Student: The target is a response regulator receiver domain-containing protein from Solirubrobacter.

Target sequence: MPELPSALVVDDDPVSLMLLSAWATGAGLKPATATDGLQAHRILLSGLKPAVIVTDIEMPKLDGHALIKRVRENVALSTIPVIVVSSQPPEDEHEADHWFGKGDSARVTSVLRAVAAAAG

Starting minibinder: SPLELLREIYEAWKRENGRPRIKDPERAERLLRELYRSAPAAFAAAIEVLLEQMDEESRRILRRIRDRILA

The predicted pose of the binder on its target:
Amino acid sequence: MPELPSALVVDDDPVSLMLLSAWATGAGLKPATATDGLQAHRILLSGLKPAVIVTDIEMPKLDGHALIKRVRENVALSTIPVIVVSSQPPEDEHEADHWFGKGDSARVTSVLRAVAAAAG
Amino acid sequence: SPLELLREIYEAWKRENGRPRIKDPERAERLLRELYRSAPAAFAAAIEVLLEQMDEESRRILRRIRDRILA
Repeated sequence: MPELPSALVVDDDPVSLMLLSAWATGAGLKPATATDGLQAHRILLSGLKPAVIVTDIEMPKLDGHALIKRVRENVALSTIPVIVVSSQPPEDEHEADHWFGKGDSARVTSVLRAVAAAAG
Repeated sequence: SPLELLREIYEAWKRENGRPRIKDPERAERLLRELYRSAPAAFAAAIEVLLEQMDEESRRILRRIRDRILA
């Protein structure tokens, strides 16, 4: 039986983490969770190859901008789609593939479903 | 089921991070209102799991949030 593709969900707020994890599961992805960018980066370095990274920006230790930079700088990880879900507006030179607000659940879910379908 | 999945996520989370707590009650309420609006069944499951998994102070905050959302 094939394994579901993974989503790495990164948010330091446990309520938000639960929300995003529930939506990833509903889209056909298996969530792996991290509470800050440093933990997320360690998971990626341990060998997880997620179909998508969903991350907040404002997080302790390593924020979402720094996480995305490390992902893009690592050849093995650099093409993984990154979705930012944040209350902050997008910056002109961000490296995320999508940037949504926390109230944008339908659009986030739609992108997650498309990623899950492409990975399968 | 969404309930079982959310339990599994938080059990794994607790092993690595300890019991979750609400750091910002106003933010927590906005997020839970969004979940209620977009997926009421998932909201019910999320409330149940959060009440199981969170510390005592967060549970008190969560009950008040739930009551306000459902009023």

All structures and outcomes here are computed predictions, with no binding measured.

In the first trial, what does Tyr10→Trp + Leu31→Asp do to the binder?

Tutor: Predicted binding is reduced, so the starting design remains the parent, the best design so far. Binder Tyr10 lies against target Pro14 and Met18, hydrogen-bonding to the proline's backbone, while Leu31 meets target Val15, Ser16 and Lys102. The variant cannot be placed reliably; a larger ring or a partly buried charge could be responsible.

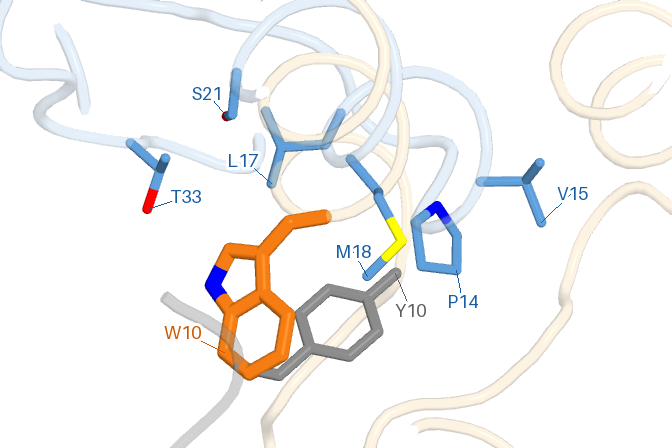
Tyr10→Trp overlaid on the parent's pose, with the old side chain gray, the new one orange and target residues, including Pro14 and Met18, blue. Throughout, dashed lines are the polar contacts of just the one model drawn; a bond that most other predictions lack is treated as absent in the text.

Student: What about Leu5→Tyr + Arg21→Lys?

Tutor: It ranks lower. Leu5, in the binder's first helix, only grazes target Thr25, as loop residue Arg21 does target Pro14. The new pose is uncertain, and such faint contacts don't explain the drop.

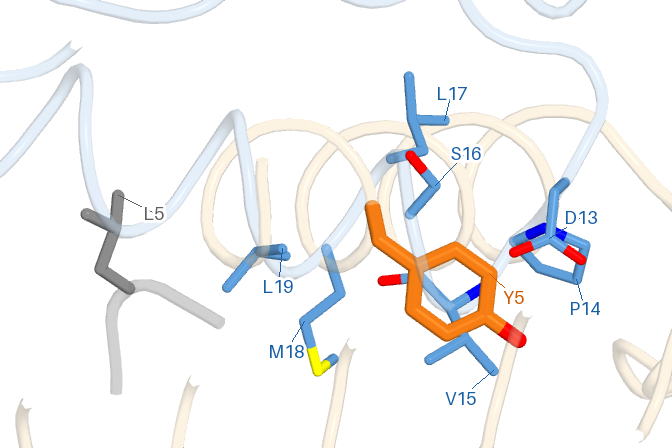
Leu5→Tyr overlaid on the parent's pose, with target residues Asp13 through Leu19.

Student: And Ser38→Arg + Val49→Thr?

Tutor: This pair underperforms in silico, with no dependable pose. In the parent, Ser38 brushes target Trp23 and Ser105, and Val49 in the third helix rests on target Met18. Arginine may crowd its site, or threonine's hydroxyl may suit the greasy methionine poorly.

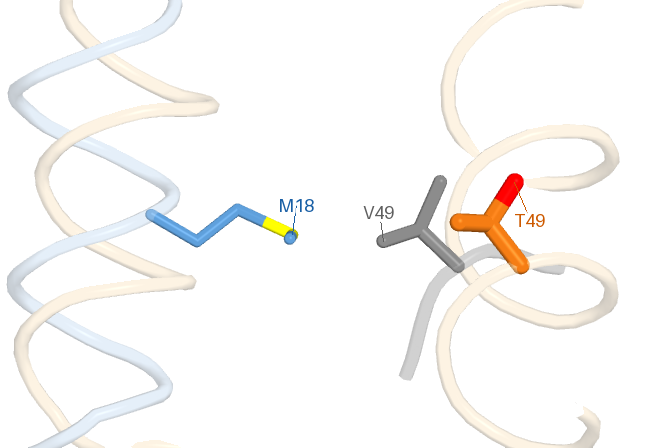
Val49→Thr overlaid on the parent's pose, beside target Met18.

Student: How does Leu6→Phe + Asn17→Gln fare?

Tutor: It ranks far higher and becomes the parent. Phe6 covers target Met18, as leucine did. Asn17 had no stable partner, but the longer glutamine reaches target Thr35 and hydrogen-bonds to it. Binder Trp13 also gains contact with target Pro14, while binder Glu16 meets target Gln39 and forms a salt bridge with target Arg42. Neither change can be credited alone.

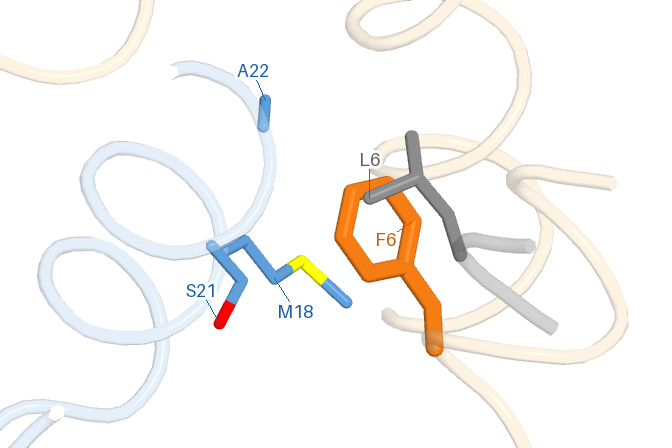
Leu6→Phe with target Met18, Ser21 and Ala22.

Student: What happens with Phe6→Asp?

Tutor: Predicted binding is improved, and Asp6 is carried forward. The contacts don't explain why: position 6 loses its steady hold on target Met18, and binder Glu16 loses its salt bridge. An aromatic ring here appears unnecessary.

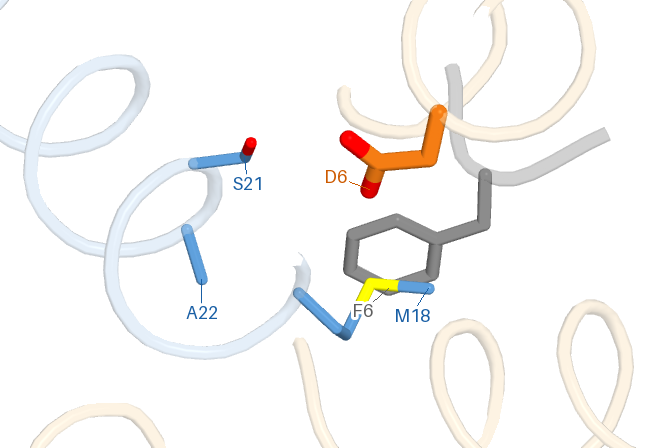
Phe6→Asp with target Met18, Ser21 and Ala22.

Student: What comes of Glu16→Ser + Leu35→Val?

Tutor: The modelled interaction gets much weaker. Position 16 gives up a faint contact with target Gln39. Val35, in the second helix, still meets target Leu19, but binder Tyr10, Trp13 and Ser38 lose packing against target Met18, Pro14 and Trp23, respectively. Valine is shorter and less suited to helices than leucine, which may alter how the binder sits.

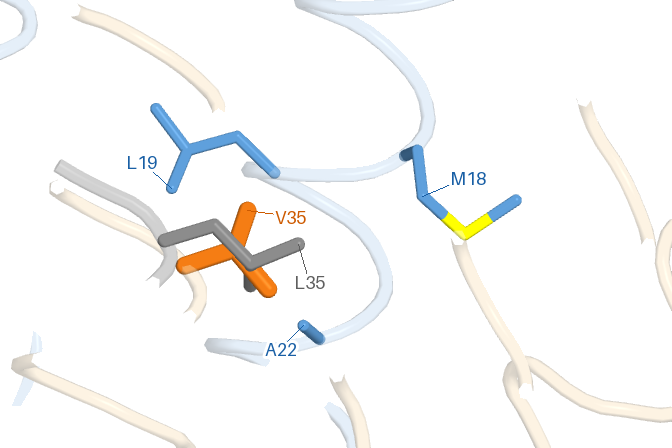
Leu35→Val with target Met18, Leu19 and Ala22.

Student: And Leu5→Tyr by itself?

Tutor: Predicted binding is essentially unchanged, so the parent stays. Leu5 has no lasting contact in this parent, and tyrosine merely skims target Pro31 and Ala32. That casts suspicion on Arg21→Lys in the earlier pair, although the parent differed.

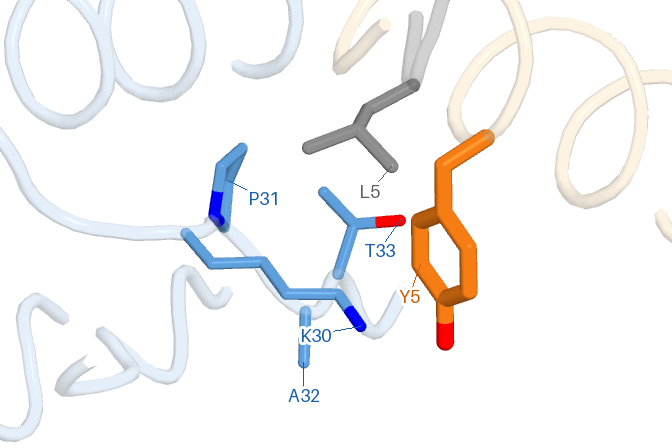
Leu5→Tyr with target residues Lys30 through Thr33.

Student: What does Trp13→His + Leu35→Val do?

Tutor: It ranks far lower. Binder Trp13 spans target Pro14, Leu17 and Thr35, whereas the smaller histidine holds none of them steadily, and the pose moves. Val35 retains target Leu19. Losing the broad ring plausibly hurts, but both trials containing Val35 fall sharply, so valine may share the blame.

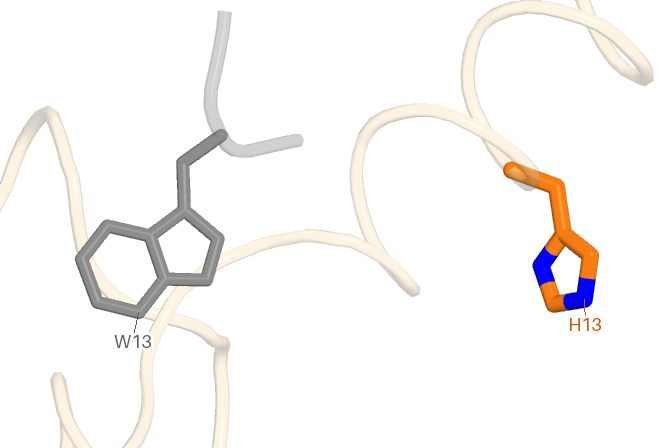
Trp13→His with the parent overlaid on the new pose and no target residue near enough to draw.

Student: How about Tyr10→Phe + Glu34→Asp?

Tutor: Predicted binding is greatly reduced. Phe10 stays against target Pro14 and Met18 but, lacking the hydroxyl, loses the backbone hydrogen bond. Glu34 lies along target Leu19, Trp23 and Gly103 and hydrogen-bonds to target Ser105; the shorter aspartate only grazes target Lys102 and Gly103. Binder Arg37 and Ser38 lose hydrogen bonds too. Even conservative changes can remove a useful group or shorten its reach.

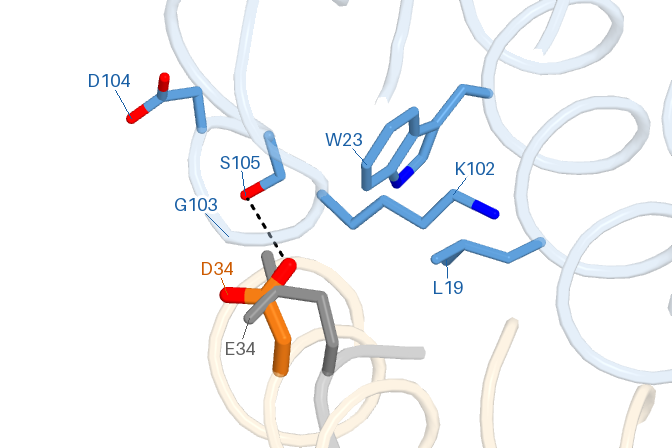
Glu34→Asp with target Leu19, Trp23 and Lys102 through Ser105.

Student: And Ala28→Tyr + Leu50→Phe?

Tutor: The variant underperforms badly in silico. In the parent, Ala28 just reaches target Val15, and Leu50 sits against target Met18. Two larger rings may overfill this space, though without a trustworthy pose that remains a guess.

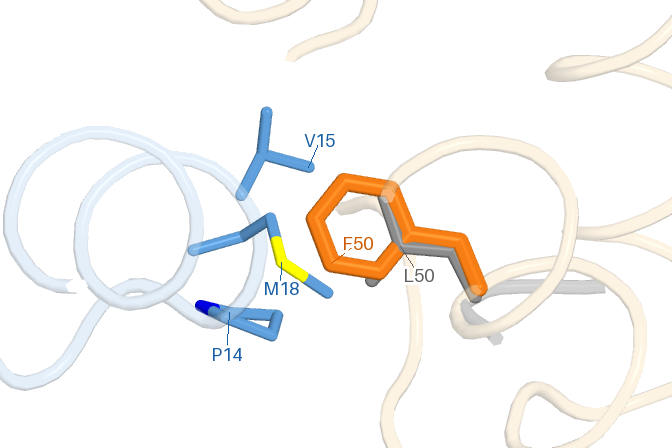
Leu50→Phe overlaid on the parent's pose, with target Pro14, Val15 and Met18.

Student: What follows from Leu5→Glu + Leu32→Met?

Tutor: The modelled interaction gets weaker. Position 5 has no steady partner either way, while Met32 keeps only a trace of leucine's contact with target Val15. The binder shifts, and its Ile9, Tyr10 and Trp13 each lose packing. Branched leucine may fit position 32 better, but Glu5 could also contribute.

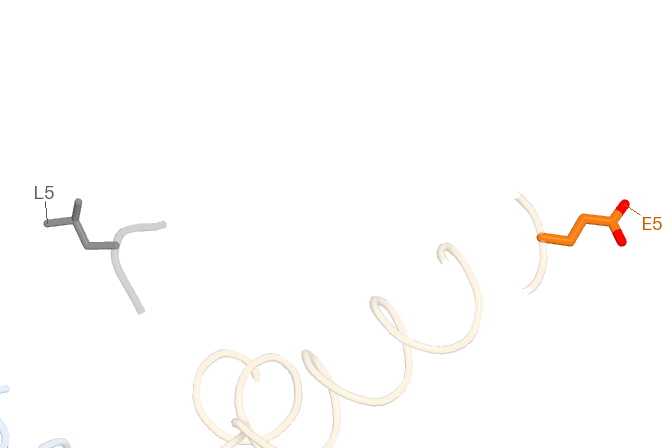
Leu5→Glu with the parent overlaid on the new pose and no target residue within drawing range.

Student: What about Ala12→Arg + Ala39→Met?

Tutor: It outperforms the parent in silico and replaces it. Neither alanine engaged the target consistently. Arg12, in the first helix, now hydrogen-bonds to the backbone and side chain of target Thr33. Met39, in a loop, nestles against target Ala22 and Trp23, although binder Ser38 loses packing on that tryptophan. Either longer side chain, or both, may help by extending the interface.

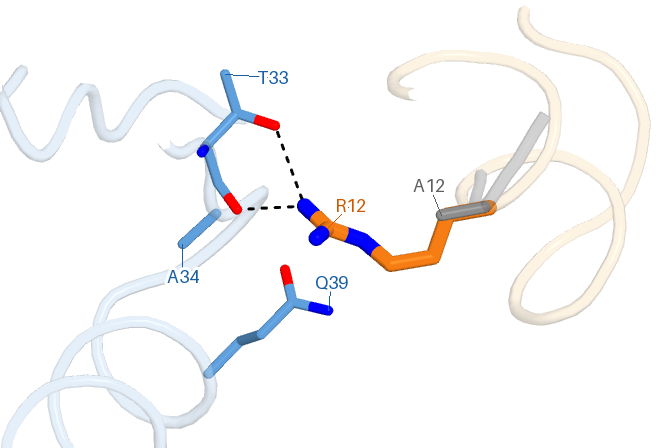
Ala12→Arg with target Thr33, Ala34 and Gln39.

Student: How does Leu5→Glu + Glu34→Ser compare?

Tutor: It ranks much lower. Position 5 still has no stable contact. Ser34 loses glutamate's hydrogen bond to target Ser105 and only brushes target Trp23 and Lys102. The pose changes, and binder Tyr10 lets go of target Pro14. Both shorter replacements at 34 accompany large drops, suggesting that reach matters, though neither is tested alone.

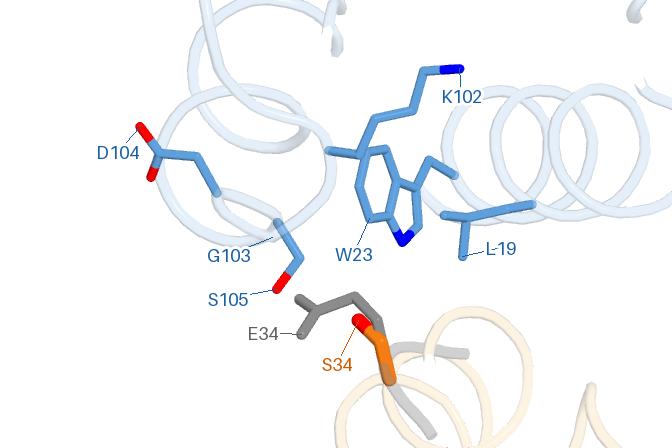
Glu34→Ser with target Leu19, Trp23 and Lys102 through Ser105.

Student: And Ile9→Leu + Leu31→Glu?

Tutor: Predicted binding is sharply reduced. Glu31 gains hydrogen bonds to target Ser16 and a salt bridge with target Lys102, but gives up leucine's contact with target Val15 and brings negative charge near target Asp13. Leu9 loses isoleucine's contact with target Thr33, and binder Tyr10 and Trp13 leave target Pro14. The new polar bonds apparently cannot offset these costs.

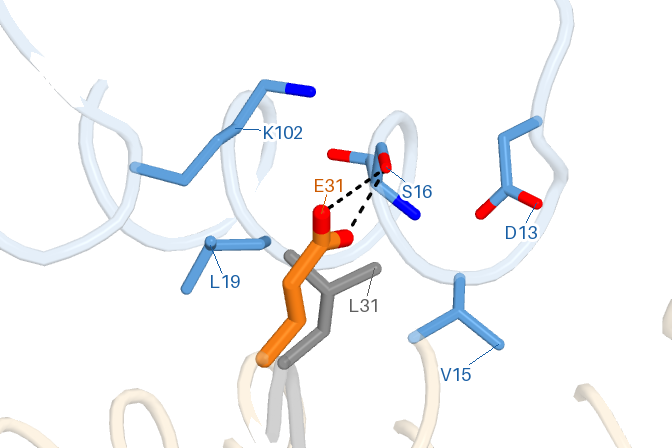
Leu31→Glu with target Asp13, Val15, Ser16, Leu19 and Lys102.

Student: What does Pro2→Arg + Arg21→Gly give?

Tutor: A design that ranks lower. Direct contacts offer little explanation: position 2 has no steady partner, and position 21 grazes target Pro14 before and after. Yet binder Ile9 loses target Thr33, and binder Tyr10 loses target Pro14. Removing proline or adding glycine may loosen the backbone that positions them.

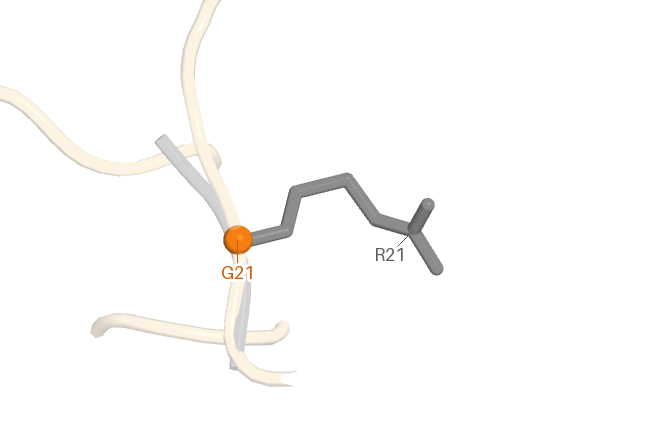
Arg21→Gly, with no target residue close enough to show.

Student: And Gln17→Met + Leu50→Met?

Tutor: The modelled interaction gets far weaker. Met17 lacks the amide that hydrogen-bonds to target Thr35. Met50 keeps target Met18 and adds target Val15, but binder Ile9 and Tyr10 again lose target Thr33 and Pro14. The missing amide is a plausible cause, though a poorer fit at 50 is possible too.

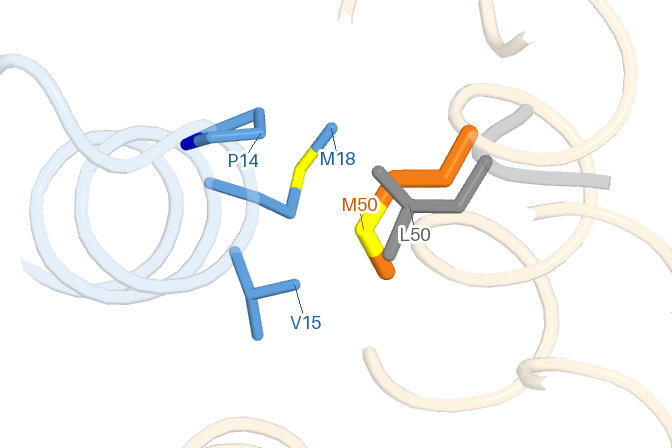
Leu50→Met with target Pro14, Val15 and Met18.

Student: Which design is best overall?

Tutor: The one carrying Leu6→Asp + Ala12→Arg + Asn17→Gln + Ala39→Met. It ranks far higher than the start, with a confidently predicted interface.

Final sequence: SPLELDREIYERWKREQGRPRIKDPERAERLLRELYRSMPAAFAAAIEVLLEQMDEESRRILRRIRDRILA

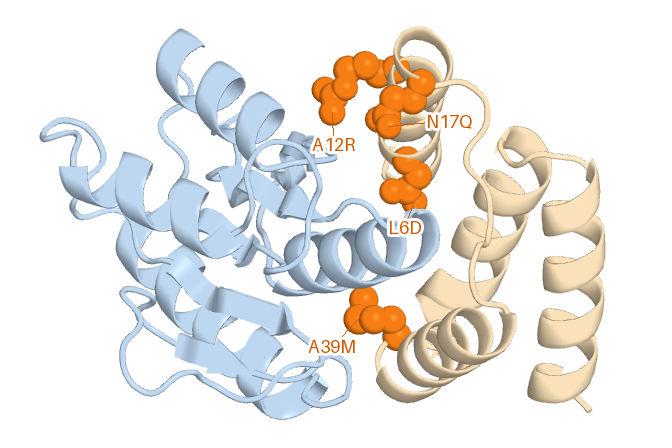
The final complex, with the target pale blue, the binder pale orange and side chains that differ from the start as orange spheres.

Student: So what does this target want from a binder?

Tutor: The predictions favor a nonpolar center bordered by hydrogen bonds. On the binder's first helix, that means Tyr10's ring and hydroxyl at target Pro14 and Met18, a broad Trp13 beside it, Ile9 and Arg12 at target Thr33, and Gln17's amide at target Thr35. Position 6 does better with aspartate than phenylalanine, even though Asp6 touches target Met18 in the final model.

Elsewhere, they favor binder leucines 31, 32 and 35 over target Val15 and Leu19, Val49 and Leu50 against target Met18, Met39 beside target Trp23, and a glutamate at 34 long enough to reach target Ser105.

They disfavor shortening binder positions 13, 34 or 35, acids at 31, bulky rings at 28 and 50, and removing the hydrogen-bonding groups at 10 and 17. Most of this evidence comes from paired changes, so each individual preference remains an inference.